Researcher: The site on this threonylcarbamoyl-AMP synthase mixes hydrophobic strands with loops rich in arginine, histidine and exposed backbone. How does a minibinder cover the greasy parts while satisfying the polar ones?

The target is MHGSWRVRQVARVLRAGGVIAYPTEAVWGLGCDPWNEAAVRRLLALKGRPQEKGLILVAADIGQFDFLLHDLPPAWRERLAGSWPGPNTWLVPHRHRLPAWITGRHASVALRVSDHPRVRALCSLAGPLVSTSANPAGHPAARSRLRVEQYFPRRLDAVLGGALGGRRNPSLIRDLASGQVIRPA

The starting binder is MKKERKKRRKRREKLLKKYRKQYKKAKKKLKKTGGKSKEAKELKRKLDILEIMIGFLEDGWEF

Modelled complex:
Amino acid sequence: MHGSWRVRQVARVLRAGGVIAYPTEAVWGLGCDPWNEAAVRRLLALKGRPQEKGLILVAADIGQFDFLLHDLPPAWRERLAGSWPGPNTWLVPHRHRLPAWITGRHASVALRVSDHPRVRALCSLAGPLVSTSANPAGHPAARSRLRVEQYFPRRLDAVLGGALGGRRNPSLIRDLASGQVIRPA
Amino acid sequence: MKKERKKRRKRREKLLKKYRKQYKKAKKKLKKTGGKSKEAKELKRKLDILEIMIGFLEDGWEF
Repeated sequence: MHGSWRVRQVARVLRAGGVIAYPTEAVWGLGCDPWNEAAVRRLLALKGRPQEKGLILVAADIGQFDFLLHDLPPAWRERLAGSWPGPNTWLVPHRHRLPAWITGRHASVALRVSDHPRVRALCSLAGPLVSTSANPAGHPAARSRLRVEQYFPRRLDAVLGGALGGRRNPSLIRDLASGQVIRPA
Repeated sequence: MKKERKKRRKRREKLLKKYRKQYKKAKKKLKKTGGKSKEAKELKRKLDILEIMIGFLEDGWEF
């Protein structure tokens, strides 16, 4: 198994501002360094997604979001820690600590700490990543590498091989401030 | 697989319809409230969340 070498190669592509595809829990994702504006703009262009709609960030562990989370109320931090890593996406106030090309016009940002081995490995090496489904906006999410390649022929800087995480359902989406479930799993 | 795709599409469409209805209702209520009251701030936050969810669903996202 050559996973660690390939993961390091793809992490290097991410750090250089590349846009990649990779397997996640339920669907294939597109990713890039959220702090690299050019990379994010390329990712948005591939999808045909307006910047105003905002993006999701994924991480390997909750500590990678400390810049957003360290001064939130203890009860809120406990909610996050109790659900992660796992299939929970939280809508978190960003308080202008993220660039507009990530947050769009919103006051909240969607965050997840993944339990998928490939996602965790990438994020451990490259930091938090933009995460969005690997499809042009309005088209079905890619559930195979072949579909990713059909959607984005020669347009990606790397594709990390691997299996989806076996989940059939999308992650639960929750609002951090209220604790309310917005979209059940 | 075809059956699962249809089920996911129907769920997405149902959620999108639900959130658009909630968005219209909250936006109308905010116009009547106005200002920087506690209620207005809560409605603005609710609208923010709904815009995020609507945007995900319009993109075809299946997390």

Modeller: The binder has two helices and a short tail, with the second helix and tail making most of the contact. Every structure and binding effect here is a computer prediction, not a measurement.

Researcher: What does p.Arg11Gln+p.Trp61Asn do to the binder?

Modeller: It is predicted to be tolerated, and the starting design remains the current lead. Gln11 loses a hydrogen bond to the backbone of target Pro184. In the tail, Asn61 gives up tryptophan's packing around target Leu55 and Ile56 but still hydrogen-bonds to target Thr132, so the large ring appears dispensable.

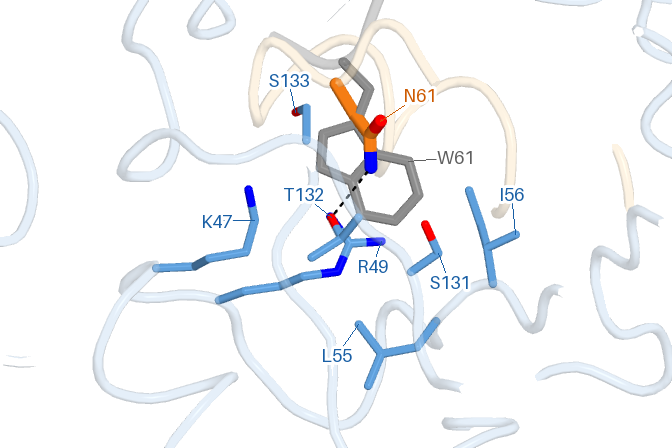
The p.Trp61Asn site near target Ile56 and Thr132, with the old side chain gray, the new one orange and target residues blue. In every panel, a dashed line is a polar contact in that particular model; the text goes by what most predictions agree on, which may be fewer bonds.

Researcher: And p.Asp48His+p.Glu51Tyr, in the second helix?

Modeller: That pair is predicted to be severely damaging. Asp48 hydrogen-bonds to the backbone of target Ala107 and Ser108; histidine bonds to Ser108 but loses both backbone links. Tyr51 trades a salt bridge with target Arg105 for a hydrogen bond and packing. A carboxylate suits backbone NH groups, so losing Asp48 may be costly, though the two mutations aren't separated.

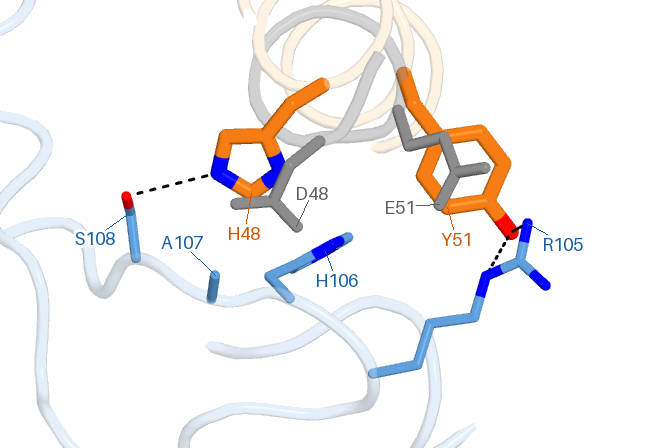
The p.Asp48His+p.Glu51Tyr sites beside target Arg105, His106, Ala107 and Ser108.

Researcher: How does p.Tyr23His+p.Arg45His fare?

Modeller: This mutant is predicted to be advantageous and becomes the current lead. Position 23, in the first helix, makes no lasting contact either way. In the second, Arg45's salt bridge to target Asp175 gives way to a hydrogen bond and packing from histidine, while binder Asp48 gains a bond to target Ser108. The compact ring may fit better, although His23 could contribute indirectly.

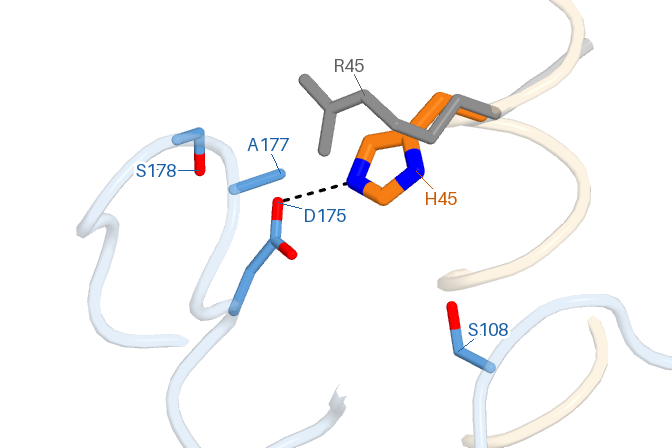
The p.Arg45His site with target Ser108 and Asp175.

Researcher: What about p.Asp48Glu+p.Glu58Ala?

Modeller: The combination is predicted to be highly damaging. Glu48 keeps the backbone bonds to target Ala107 and Ser108 but loses the additional Ser108 bond. Ala58, late in the same helix, forfeits a salt bridge with target Lys53. The longer acid, the missing charge or both could be responsible.

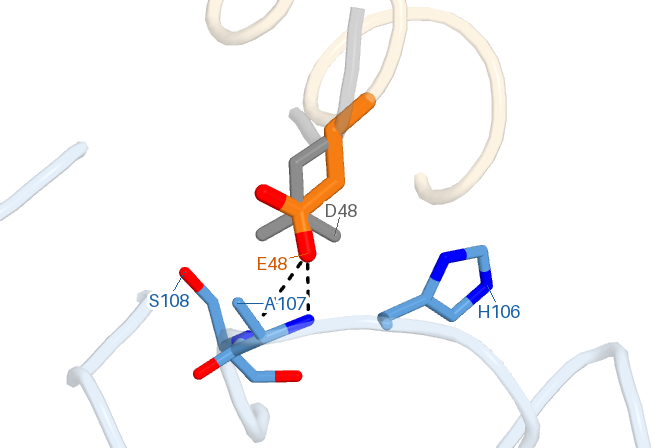
The p.Asp48Glu site against target His106, Ala107 and Ser108.

Researcher: Suppose the binder carries p.Asp48Arg+p.Phe56Trp.

Modeller: This is predicted to be very damaging, and the binder cannot be placed reliably, so its new contacts are unknown. Arginine reverses the charge facing the target's Ala107 backbone, and tryptophan enlarges a ring that rests on target Ile56 and Ala110. Either might disrupt the fit.

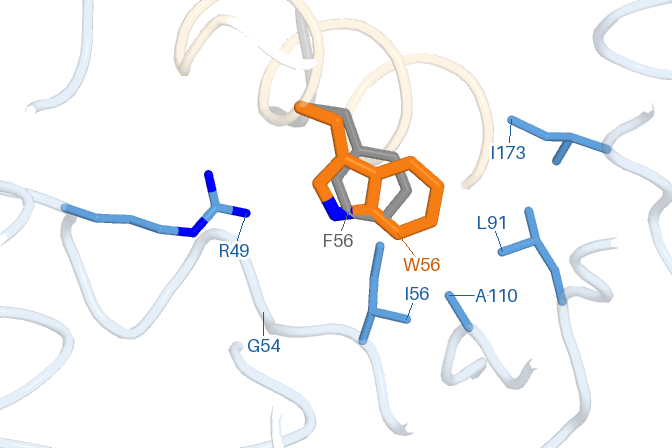
The p.Phe56Trp site with target Ile56, Ala110 and Ile173.

Researcher: What happens with p.His45Tyr+p.Ile49Leu?

Modeller: Together they are predicted to be damaging. Tyr45 still bonds to target Asp175, and Leu49 lies against target Leu91, Asp175 and Ile182, as isoleucine does. Binder Asp48 swaps a bond to target Ser108 for one to His106. That suggests a subtle shift, but the contacts don't clearly explain the decline.

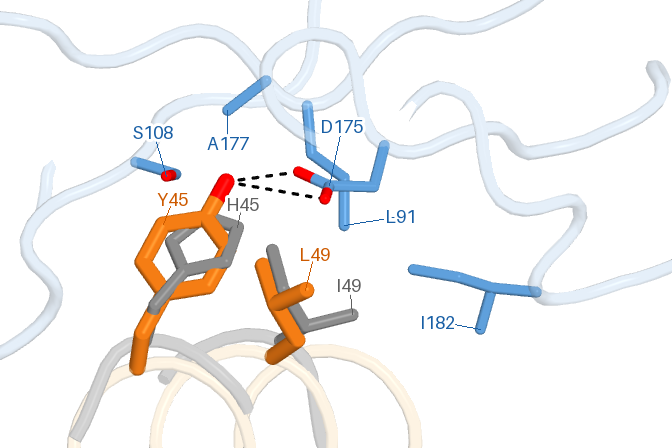
The p.His45Tyr+p.Ile49Leu sites near target Leu91, Asp175 and Ile182.

Researcher: And p.Arg11Leu+p.Phe63Met?

Modeller: The mutant is predicted to be tolerated, without displacing the current lead. Arg11 only grazes target Ala185, so leucine has little to lose. At the tail's tip, Met63 settles on target Ile56, whereas phenylalanine lies on target Arg183 and Pro184. This end seems adaptable.

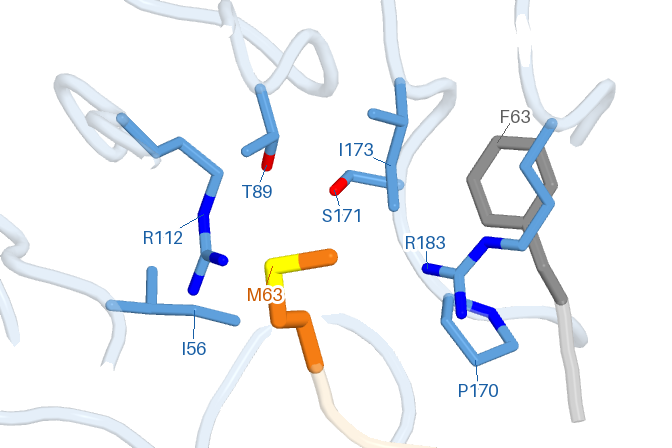
The p.Phe63Met site near target Ile56 and Arg183, with the old binder overlaid on the new pose.

Researcher: How about p.Arg5Tyr+p.Glu51Asp?

Modeller: These are predicted to be tolerated, with no real gain. Near the binder's start, Tyr5 loses packing on target Pro140 but also removes a positive charge near target Arg147, effects that may cancel. The shorter Asp51 drops the salt bridge to target Arg105, apparently at little cost.

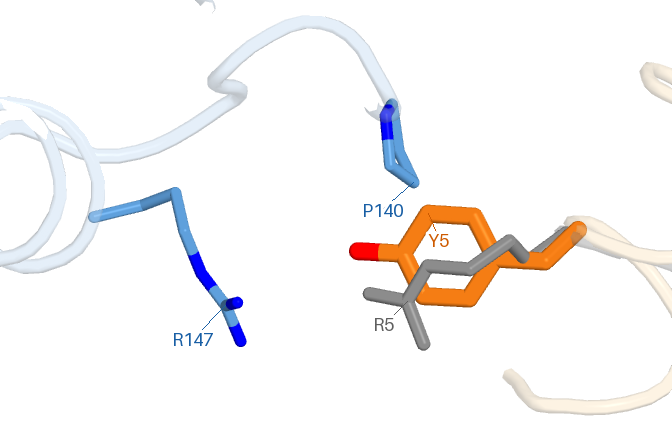
The p.Arg5Tyr site with target Pro140 and Arg147.

Researcher: What comes of p.Phe56Val+p.Phe63Gln?

Modeller: Replacing both rings this way is predicted to be damaging. Val56 loses phenylalanine's packing on target Ile56 and Ala110. Gln63 moves to target Val27 and Thr132 and forms hydrogen bonds with target Ser131 and Ser171. Since position 63 finds new partners, the uncovered hydrophobic patch is the likelier cause.

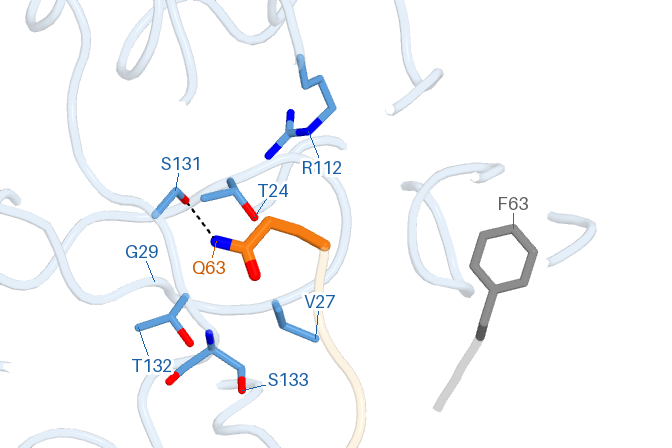
The p.Phe63Gln site near target Val27, Ser131 and Thr132, with the old binder overlaid on the new pose.

Researcher: And p.Glu51Lys+p.Glu62Leu?

Modeller: Both together are predicted to be tolerated, leaving the current lead in place. Lys51 abandons target Arg105 and just brushes His106, again suggesting that salt bridge is optional. In the tail, Leu62 packs against target Arg183, replacing glutamate's glancing contacts around target Arg143.

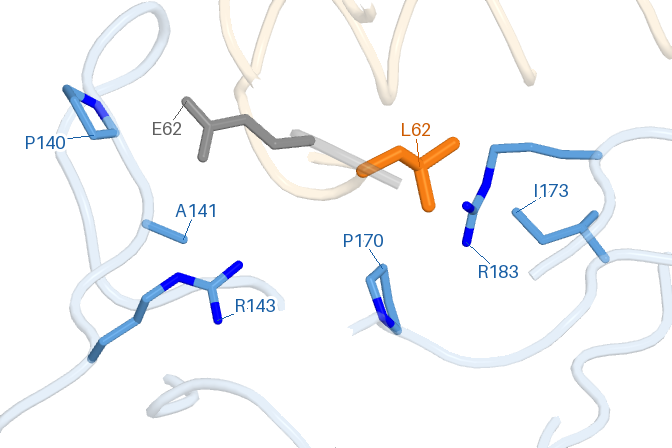
The p.Glu62Leu site with target Arg143 and Arg183.

Researcher: What of p.Leu15Asn+p.Phe63Ile?

Modeller: It is predicted to be tolerated and brings no improvement. Position 15, in the first helix, only skims the target with either side chain. Ile63 exchanges phenylalanine's packing on target Arg183 and Pro184 for faint contacts, so that packing probably contributes little.

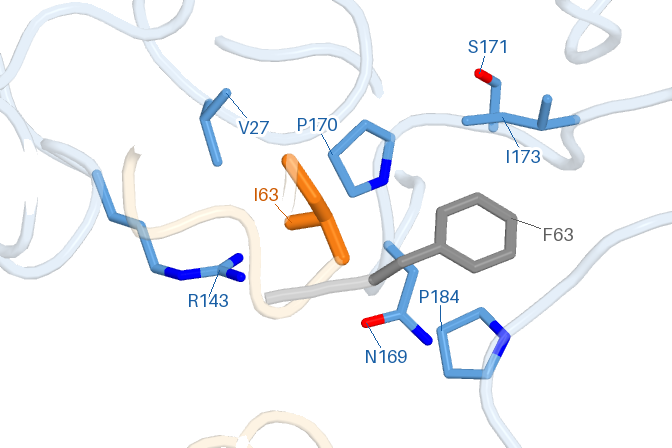
The p.Phe63Ile site near target Val27, Pro170 and Pro184.

Researcher: How does the binder take p.Trp61Glu+p.Phe63Gln?

Modeller: The pair is predicted to be advantageous, and joins His23 and His45 in the current lead. Where Trp61 rests only on target Ile173, Glu61 packs on target Ile56 and hydrogen-bonds to Thr132 and the Ser133 backbone. Gln63 leaves its perch on target Arg183 and Pro184 to bond with Arg112, Ser131 and the Thr132 backbone. Polar side chains seem to satisfy groups that the rings leave unpaired, though neither mutation can claim the gain alone.

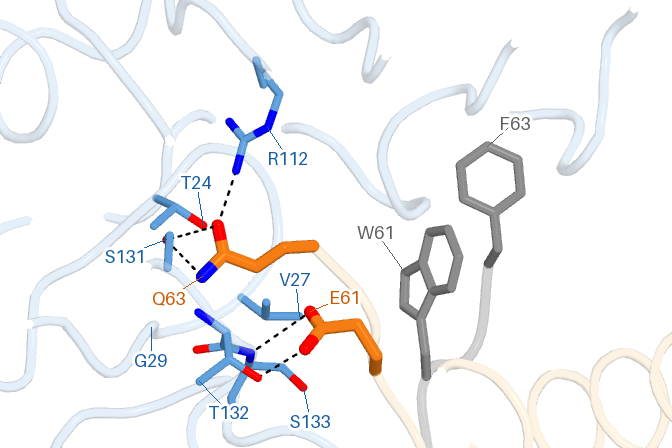
The p.Trp61Glu+p.Phe63Gln sites by target Arg112, Ser131, Thr132 and Ser133, with the old binder overlaid on the new pose.

Researcher: What about p.Lys2Thr+p.Glu62Asp?

Modeller: This one is predicted to be tolerated, but isn't carried forward. Position 2 has no stable contact before or after. Asp62 preserves what glutamate does in the current lead: a salt bridge with target Arg143, packing on Ala141 and Pro170, and a backbone bond to Ser133. Either acid seems to reach.

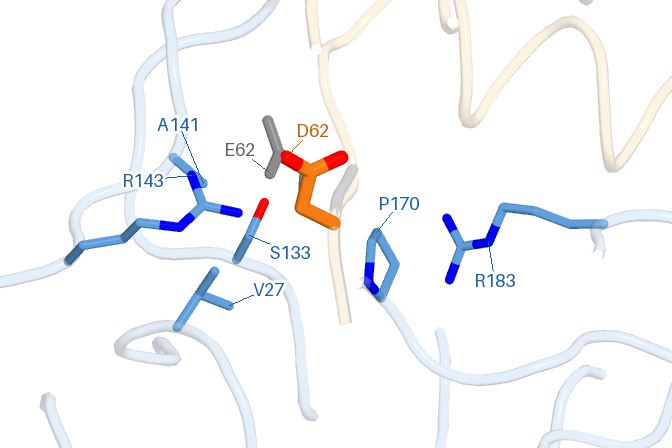
The p.Glu62Asp site with target Ser133, Arg143 and Pro170.

Researcher: And p.Arg8Asp+p.Glu61Lys?

Modeller: These charge reversals are predicted to be strongly damaging. In the first helix, Asp8 replaces a like-charge contact with target Arg143 by a salt bridge to target Arg168, which looks favorable. Lys61, however, loses glutamate's bonds to target Thr132 and Ser133 and only grazes the loop around His139. Lysine cannot accept hydrogen bonds as glutamate does, making it the likelier culprit.

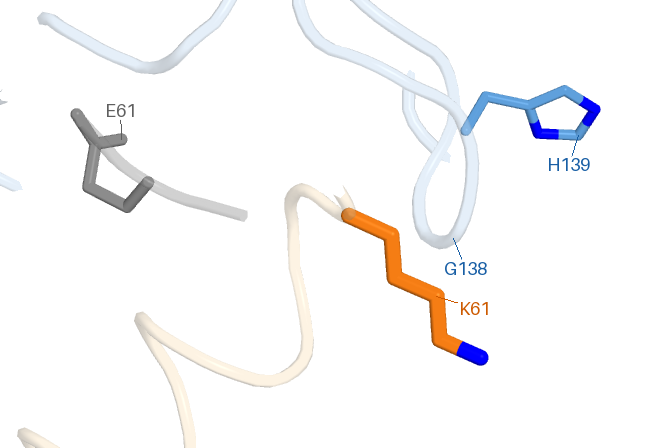
The p.Glu61Lys site near target Gly138 and His139, with the old binder overlaid on the new pose.

Researcher: What does p.Lys7Arg+p.Lys18Arg do?

Modeller: It is predicted to be tolerated, and the current lead stands. Both first-helix positions keep their charge, and neither engages the target steadily with either residue.

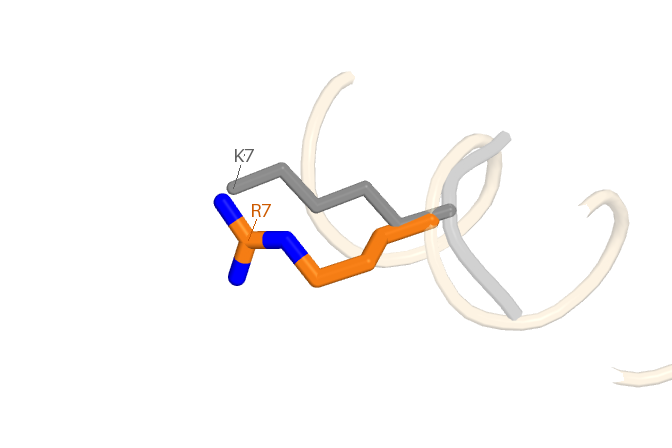
The p.Lys7Arg site, with no target residue near enough to draw.

Researcher: Which design comes out best overall?

Modeller: The one carrying p.Tyr23His+p.Arg45His+p.Trp61Glu+p.Phe63Gln, which is predicted to be far better than the start, with a confidently modelled interface.

Its sequence is MKKERKKRRKRREKLLKKYRKQHKKAKKKLKKTGGKSKEAKELKHKLDILEIMIGFLEDGEEQ

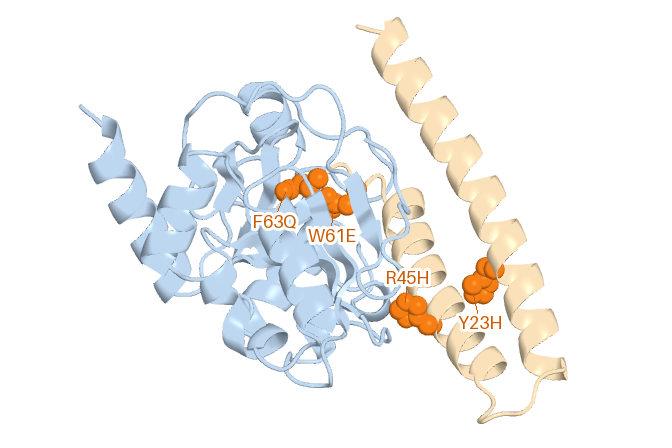
The final complex, with the target pale blue, the binder pale orange and side chains that differ from the start as orange spheres.

Researcher: So what does this target want from a binder?

Modeller: The predictions favor a second helix with hydrophobic Ile49, Ile52, Met53 and Phe56 covering target Leu91, Ile56, Ile173 and Ile182. Around that core, they favor the short acid Asp48 at the target's Ala107 and Ser108 backbone, His45 against target Asp175, and Glu58 and Asp59 facing target Lys53 and Arg49. In the tail, they favor the polar pair Glu61 and Gln63 along target Ser131 to Ser133, with either acid at 62 beside target Arg143. The first-helix positions sampled are mostly permissive, and position 51 accepts either charge.

The predictions argue against replacing Asp48, resizing Phe56, putting lysine at 61 or combining Tyr45 with Leu49. Each warning comes from paired mutations, so the blame on any single residue remains an inference.